Worked Problems: A Two-Helix Minibinder Against a Restriction Endonuclease Subunit

Target, restriction endonuclease subunit R from Flavobacteriales (possibly one domain of it): MVALHFRPYTFRFKNKENKRLIFDPVRKLFVVLTPEEWVRQHVIQWLLIDKSQSPHLMSVERQITYNNMVKRCDIVVYHPDGRIKLIVECKAPEIPLDQSTFDQIARYNLVLEADYLMVSNGLKHIYCLVDQKEKAYSFLEDLPF

Starting binder, a minibinder of 63 residues: MVSKKELEEILQFLAENYIDFYRAVARLLKKLGVSEEESRKILDEVVKISEEVSKEIERRIEQ

Predicted starting complex, target first:
Amino acid sequence: MVALHFRPYTFRFKNKENKRLIFDPVRKLFVVLTPEEWVRQHVIQWLLIDKSQSPHLMSVERQITYNNMVKRCDIVVYHPDGRIKLIVECKAPEIPLDQSTFDQIARYNLVLEADYLMVSNGLKHIYCLVDQKEKAYSFLEDLPF
Amino acid sequence: MVSKKELEEILQFLAENYIDFYRAVARLLKKLGVSEEESRKILDEVVKISEEVSKEIERRIEQ
Repeated sequence: MVALHFRPYTFRFKNKENKRLIFDPVRKLFVVLTPEEWVRQHVIQWLLIDKSQSPHLMSVERQITYNNMVKRCDIVVYHPDGRIKLIVECKAPEIPLDQSTFDQIARYNLVLEADYLMVSNGLKHIYCLVDQKEKAYSFLEDLPF
Repeated sequence: MVSKKELEEILQFLAENYIDFYRAVARLLKKLGVSEEESRKILDEVVKISEEVSKEIERRIEQ
């Protein structure tokens, strides 16, 4: 797998039926290791270790219901009060992150009223503060938590 | 005696469903008008219980 722009983390791997699997500590199961999954698992570790987020206040690759809308989200982090704090969308490292790609991802997630958005391909990380009233976003250098 | 596979299924079930339960408790506390301070105390205990249960199941899987 390609080296990503993260600190090194320790991962659990196993092989099953000619597939390499990686352990997801939020979902508590092994999943197929793809380039995108490699990025997702790094983001998960970064959230757990460097941002001190509880895995019990996260969801990964789940449908989220909000205001009678159902959307599938990559990674969601919740505030302790149950509101959505952060939505992360992960891309494989070979997928470039340009403005058009970011705008599409941001539009897809605005309806969930998260405080923050993040998009990462593991080599470039984009962070945003979301203004719910104006349906707009401001770029950040890092997440403020 | 519960098998390792059964313990893994229980752990995955808890991981899959916990956040919906947590958010339901949070919504109820808000509906009942519980203060933010008291709500945080209650919700912190809910997280601690989930952590303790998950750790115990993981310990048994590793035996």

The site on the target combines strand residues K28, L29, R62 and Y78 with loop residues V26, R27, S54, H56, L57, H79, P80, D81, G82 and I84. It offers positive charge at K28 and R62, a greasy patch around L57 and Y78, and a histidine, H56. The starting binder meets it with two helices. In helix 1, I19 packs on L57 and Y78, D20 forms a salt bridge with R62, and R23 reaches Y78 and G82. In helix 2, S50 and E51 meet H56, and E58 pairs with K28. All structures and binding outcomes here are computed estimates, and only experiments could confirm them. Each variant is compared with the running best, which at first is the starting binder.

Problem: Rank the mutation A to G at position 15, in helix 1, against the running best. Which is predicted to bind the target more strongly?

Solution: The running best, by a wide margin in the predictions, so A15 stays. A15 packs on the target's R27 and K28, while G15 makes no steady contact. Glycine has no side chain to fill that space, which probably explains much of the loss.

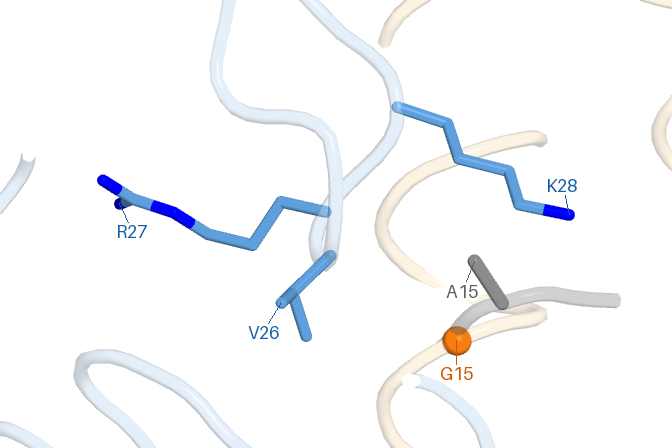
The A to G mutation at position 15, with target residues V26, R27 and K28. In every panel, a dashed line is a polar contact in that particular model; the text goes by what most predictions agree on, which may be fewer bonds.

Problem: What would you expect E to V at position 58, in helix 2, to do to the strength of binding, if anything?

Solution: Weaken it, according to the model, so E58 is kept. E58 forms a salt bridge with the target's K28, and V58 touches nothing steadily. New packing by the binder's I19 and L43 does not make up for it. Valine carries no charge to pair with lysine, a likely reason for the drop.

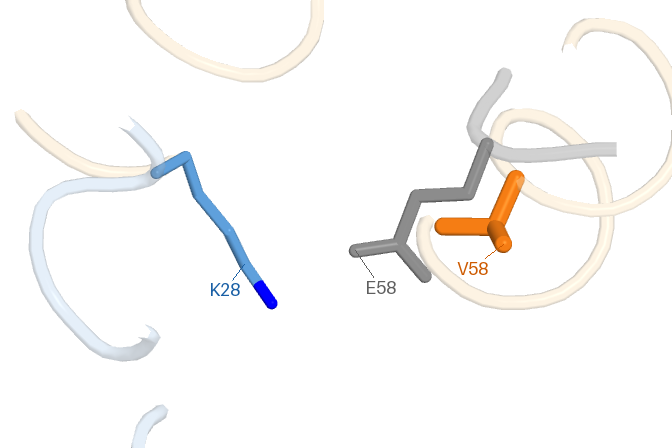
The E to V mutation at position 58, with target residue K28.

Problem: Could I to Q at position 19, in helix 1, cost the binder some of its grip on the target?

Solution: Yes, the predicted grip loosens greatly, and I19 stays. I19 packs on the target's L57 and Y78. The variant's modelled pose is too uncertain to show what Q19 does instead. A polar side chain is probably a poor match for this greasy patch.

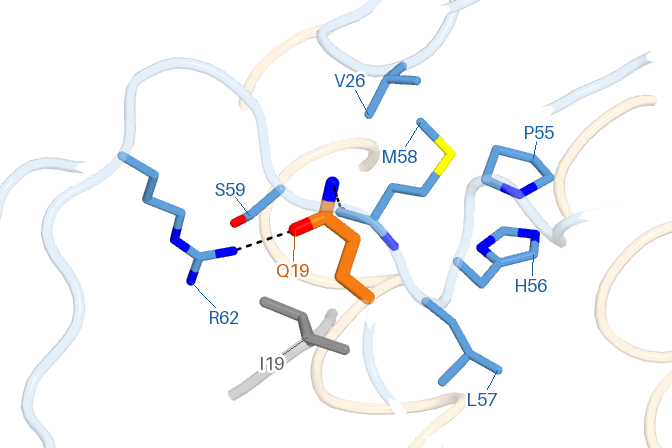
The I to Q mutation at position 19, with target residues V26, P55, H56, L57, M58, S59 and R62.

Problem: Does S to D at position 54, in helix 2, compromise binding relative to the running best?

Solution: No, it is a predicted improvement, and D54 joins the running best. S54 has only marginal contact with the target's H56, whereas D54 hydrogen-bonds to it. The acid's longer, charged side chain may suit the histidine better.

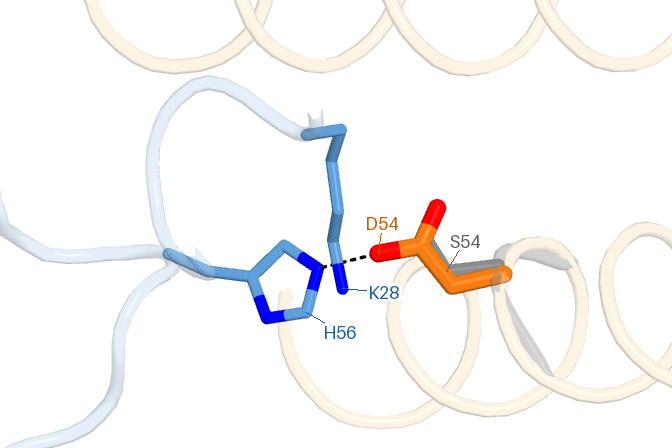
The S to D mutation at position 54, with target residues K28 and H56.

Problem: Take R to E at position 23, in helix 1. Which is predicted to bind more strongly, the variant or the running best?

Solution: The running best, and by far, so R23 remains. R23 packs on the target's Y78 and its side chain hydrogen-bonds to the backbone of G82. No trustworthy pose emerges for E23, so its contacts cannot be read. Reversing the charge near the target's acidic D81 is a plausible cause.

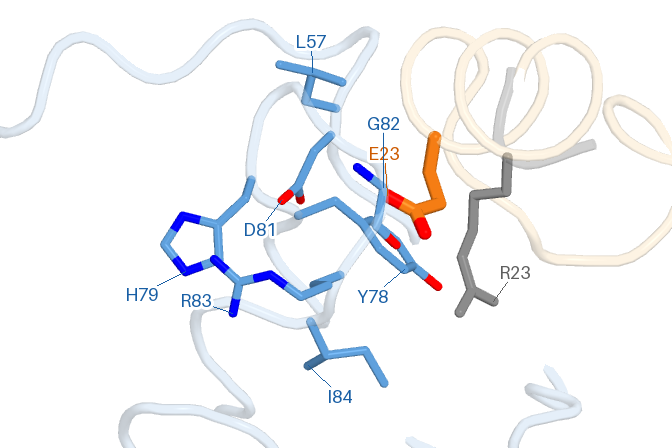
The R to E mutation at position 23, laid onto the earlier design's pose, with target residues L57, Y78, H79, D81, G82, R83 and I84.

Problem: What effect, if any, would you expect from Q to R at position 12, in helix 1?

Solution: Probably none: the two are predicted to bind about equally, and Q12 is retained. Q12 packs on the target's K28 and L29 and hydrogen-bonds to the backbone of K28. R12 keeps only the packing on L29. Why losing the rest costs nothing is not clear from the contacts.

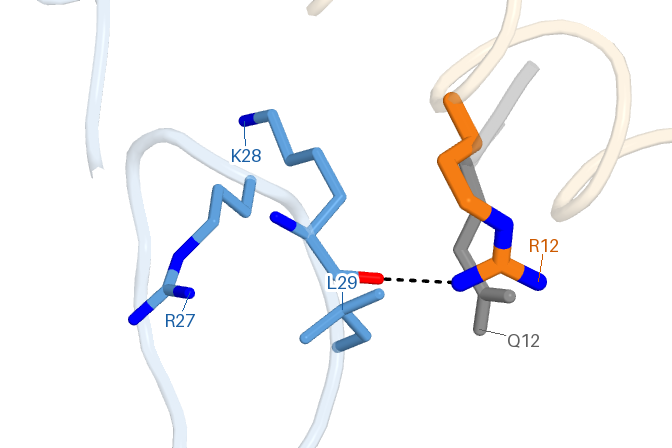
The Q to R mutation at position 12, with target residues R27, K28 and L29.

Problem: Could S to K at position 50, in helix 2, loosen the binder's hold?

Solution: No, the predicted hold tightens, and K50 joins D54 in the running best. Both S50 and K50 pack on the target's H56 and hydrogen-bond to it. With K50, V47 also packs on H56, though D54 loses its hydrogen bond there. Lysine's longer side chain may simply cover more of the histidine.

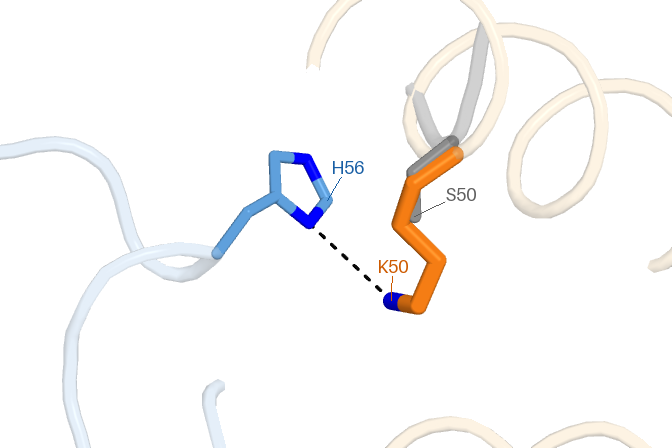
The S to K mutation at position 50, with target residue H56.

Problem: Two mutations come together: E to M at position 16, in helix 1, and E to L at position 51, in helix 2. Does the pair compromise binding?

Solution: Yes, the pair is predicted to bind less well, and neither mutation is kept. M16 preserves the hydrogen bond from the binder's backbone to the target's R62, but L51 loses E51's packing on H56. Contacts from L11, Q12 and A15 to K28 or R27 also go, while N17, D54 and I57 gain some. Removing two acids from a site rich in positive charge may hurt, but the blame cannot be divided.

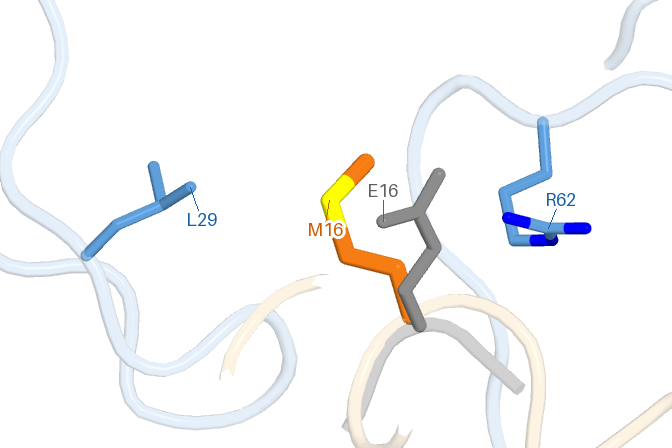
The E to M mutation at position 16, with target residues L29 and R62.

Problem: Rank the double mutation K to I at position 50 and E to Q at position 58, both in helix 2, against the running best.

Solution: The running best is predicted to bind far more strongly, so K50 and E58 stay. I50 still packs on the target's H56 but cannot hydrogen-bond to it. Q58 barely reaches K28, where E58 has a salt bridge. Losing both polar links probably matters, though this variant cannot say which matters more.

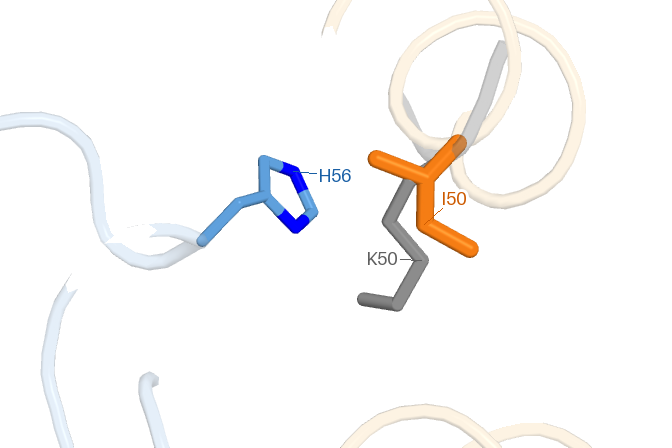
The K to I mutation at position 50, with target residue H56.

Problem: What would you expect V to I at position 47, in helix 2, to do to binding strength?

Solution: Probably nothing; the prediction is a near tie, and V47 stays. V47 packs on the target's H56, and I47 adds L57. The side chains are close in size and equally greasy, which fits the small effect.

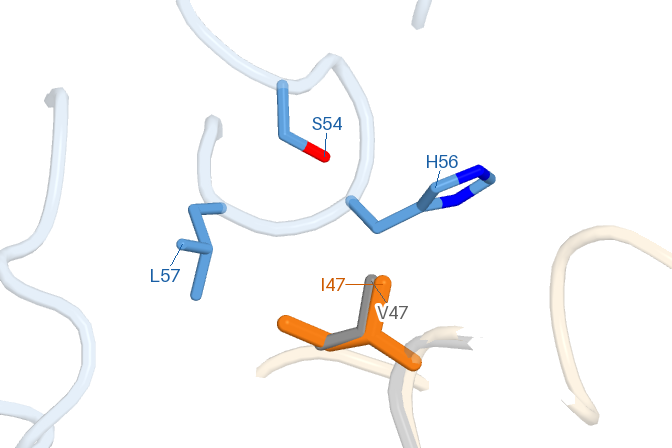
The V to I mutation at position 47, with target residues S54, H56 and L57.

Problem: Could A to I at position 15, in helix 1, cost the binder some of its grip?

Solution: No, the predicted grip stays much as before, and A15 is kept. Both side chains pack on the target's R27 and K28. Around I15, L11 and Q12 lose packing while N17, D54 and E58 gain contacts. These exchanges may roughly cancel.

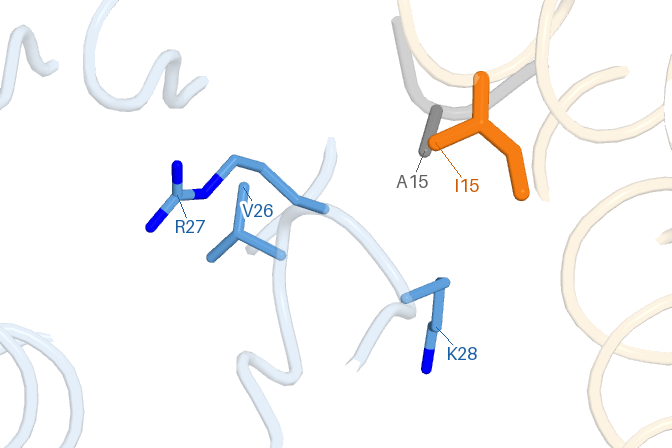
The A to I mutation at position 15, with target residues V26, R27 and K28.

Problem: Does changing Y to F at position 18 and L to R at position 32, both in helix 1, compromise binding?

Solution: No, the pair is a predicted improvement, and both mutations enter the running best. F18 packs on the target's H56 just as Y18 does, and position 32 has no steady target contact before or after. The contacts therefore do not explain the gain, and the credit stays shared.

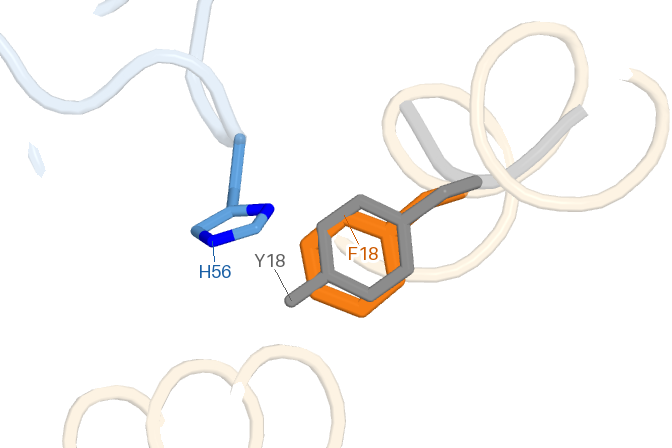
The Y to F mutation at position 18, with target residue H56.

Problem: Rank I to K at position 19, in helix 1, against the running best. Which has the stronger predicted binding?

Solution: The running best, by a large margin, so I19 remains. K19 actually touches more of the target: H56, L57, M58, S59 and Y78, plus a hydrogen bond to the backbone of M58. More contacts do not mean better predicted binding. Placing a charge against a greasy patch is a likely cost, in line with the result for Q19.

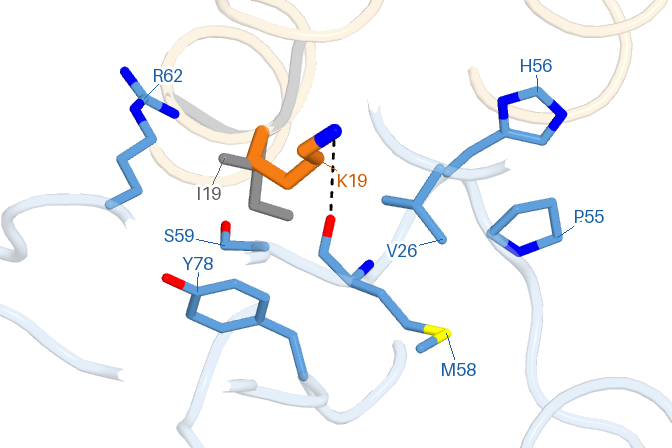
The I to K mutation at position 19, with target residues V26, P55, H56, M58, S59, R62 and Y78.

Problem: What would you expect F to Y at position 18 to do, with R32 left in place?

Solution: Weaken binding, in the model's estimate, so F18 stays. Both rings pack on the target's H56. Tyrosine's added hydroxyl finds no recorded partner, which may make it a burden. Because only this residue changes, the preference for F18 is now isolated.

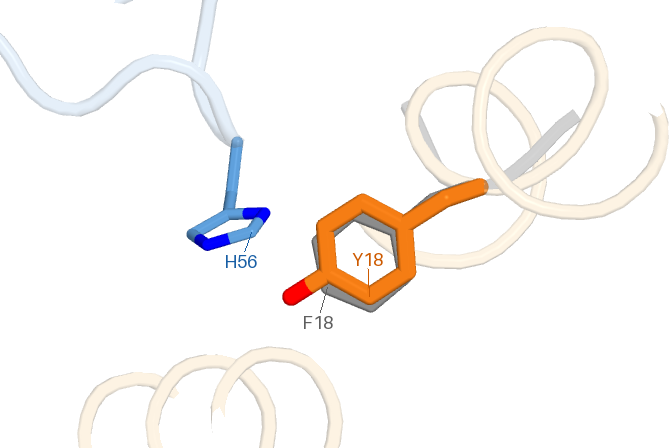
The F to Y mutation at position 18, with target residue H56.

Problem: Could D to Y at position 20, in helix 1, together with L to K at position 43, in helix 2, loosen the grip?

Solution: Yes, the predicted grip loosens, and both mutations are dropped. D20's salt bridge with the target's R62 gives way to a hydrogen bond from Y20 to the backbone of Q63. K43 gains one to the backbone of P80, and E16 takes up a salt bridge with R62. Losing D20's charge is a plausible cause, but the two mutations are not separated.

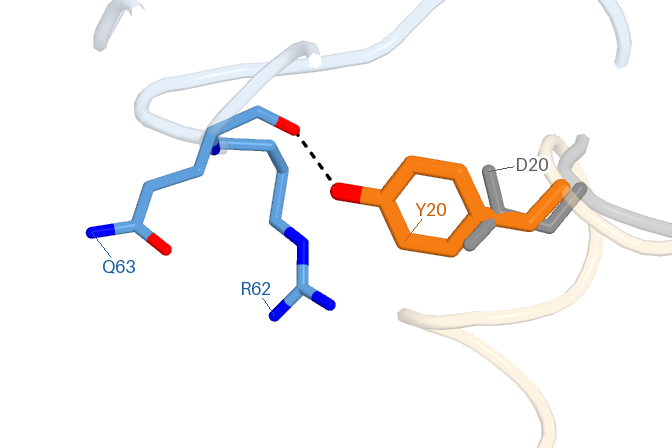
The D to Y mutation at position 20, with target residues R62 and Q63.

Problem: Does combining F to Y at position 18 with D to S at position 54 compromise binding?

Solution: Yes, severely, by prediction, so F18 and D54 stay. Y18 still packs on the target's H56, while S54 loses D54's slight contact with K28 and H56. Y18 alone is predicted to be worse, but less drastically, so losing the acid at 54 probably adds to the harm.

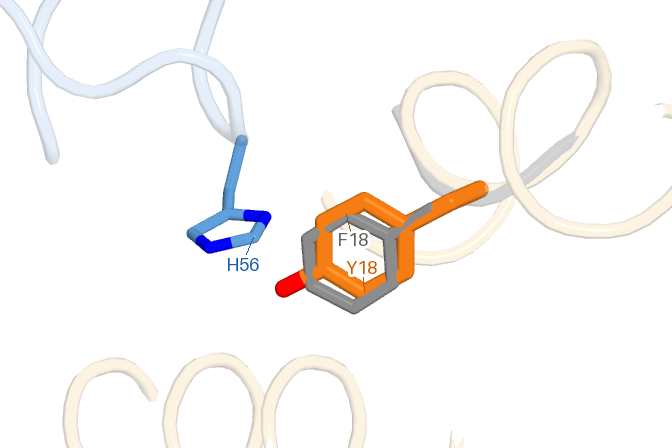
The F to Y mutation at position 18, with target residue H56.

Problem: Rank A to I at position 26, in helix 1, against the running best.

Solution: Neither leads; they are predicted to be about equal, and A26 stays. A26 only grazes the target's D81, while I26 packs on it. Greasy contact with an acid probably earns little.

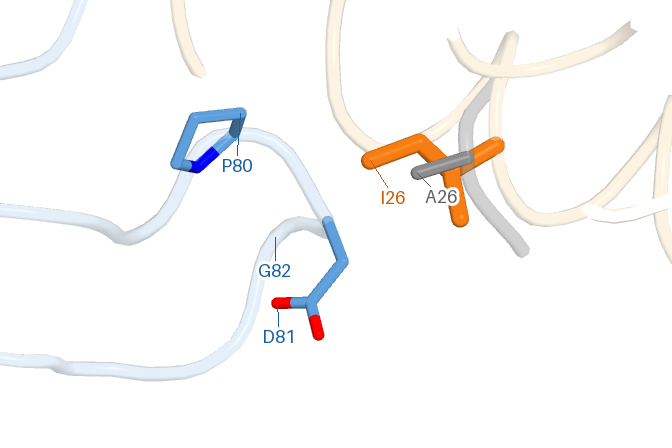
The A to I mutation at position 26, with target residues P80, D81 and G82.

Problem: What would you expect from Q to R at position 12, in helix 1, combined with R to L at position 40, in helix 2?

Solution: Probably no change: the predictions are about level, and neither mutation is adopted. R12 keeps the packing on the target's K28 and L29 but not the hydrogen bond to K28's backbone. L40 packs on P80, as R40 does, and adds D81. Small gains and losses may offset each other.

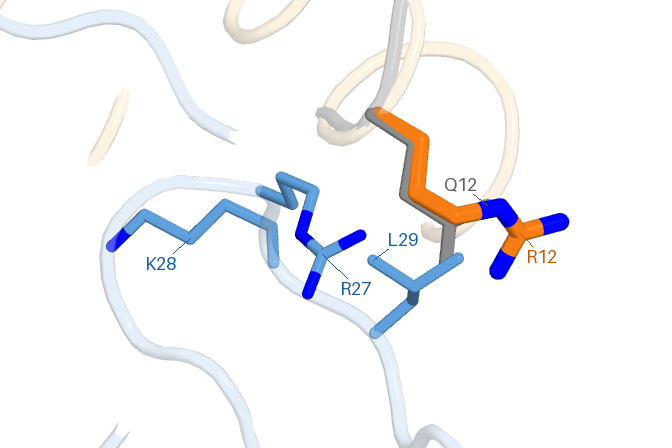
The Q to R mutation at position 12, with target residues R27, K28 and L29.

The overall best is therefore the variant carrying F18, R32, K50 and D54, predicted to bind far more strongly than the starting binder: MVSKKELEEILQFLAENFIDFYRAVARLLKKRGVSEEESRKILDEVVKIKEEVDKEIERRIEQ

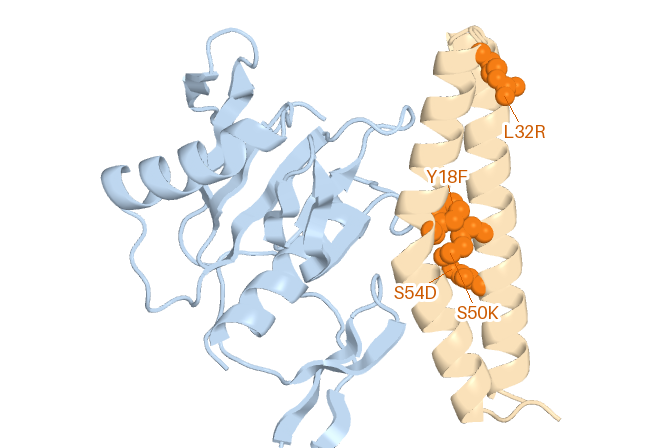
The whole final complex, with the target in pale blue, the binder in pale orange and the side chains that differ from the start as orange spheres.

What does this target want from a binder? The predictions favor a greasy side chain at position 19, against L57 and Y78; polar Q and charged K both fare far worse there. They favor arginine over glutamate at 23, by Y78 and G82, and an acid at 58, opposite K28. Around H56 they favor phenylalanine over tyrosine at 18, lysine over serine at 50, and aspartate over serine at 54. Position 15 needs some side chain: alanine and isoleucine do equally well, glycine far worse. Keeping D20 opposite R62, and E16 and E51, looks prudent, though those were changed only in pairs. Positions 12, 26 and 47 tolerate the substitutions tried, and the share owed to R32 remains unknown. Above all, avoid polar or charged groups on the greasy patch, avoid giving up the charges that face K28 and D81, and do not judge a mutation by how many contacts it makes.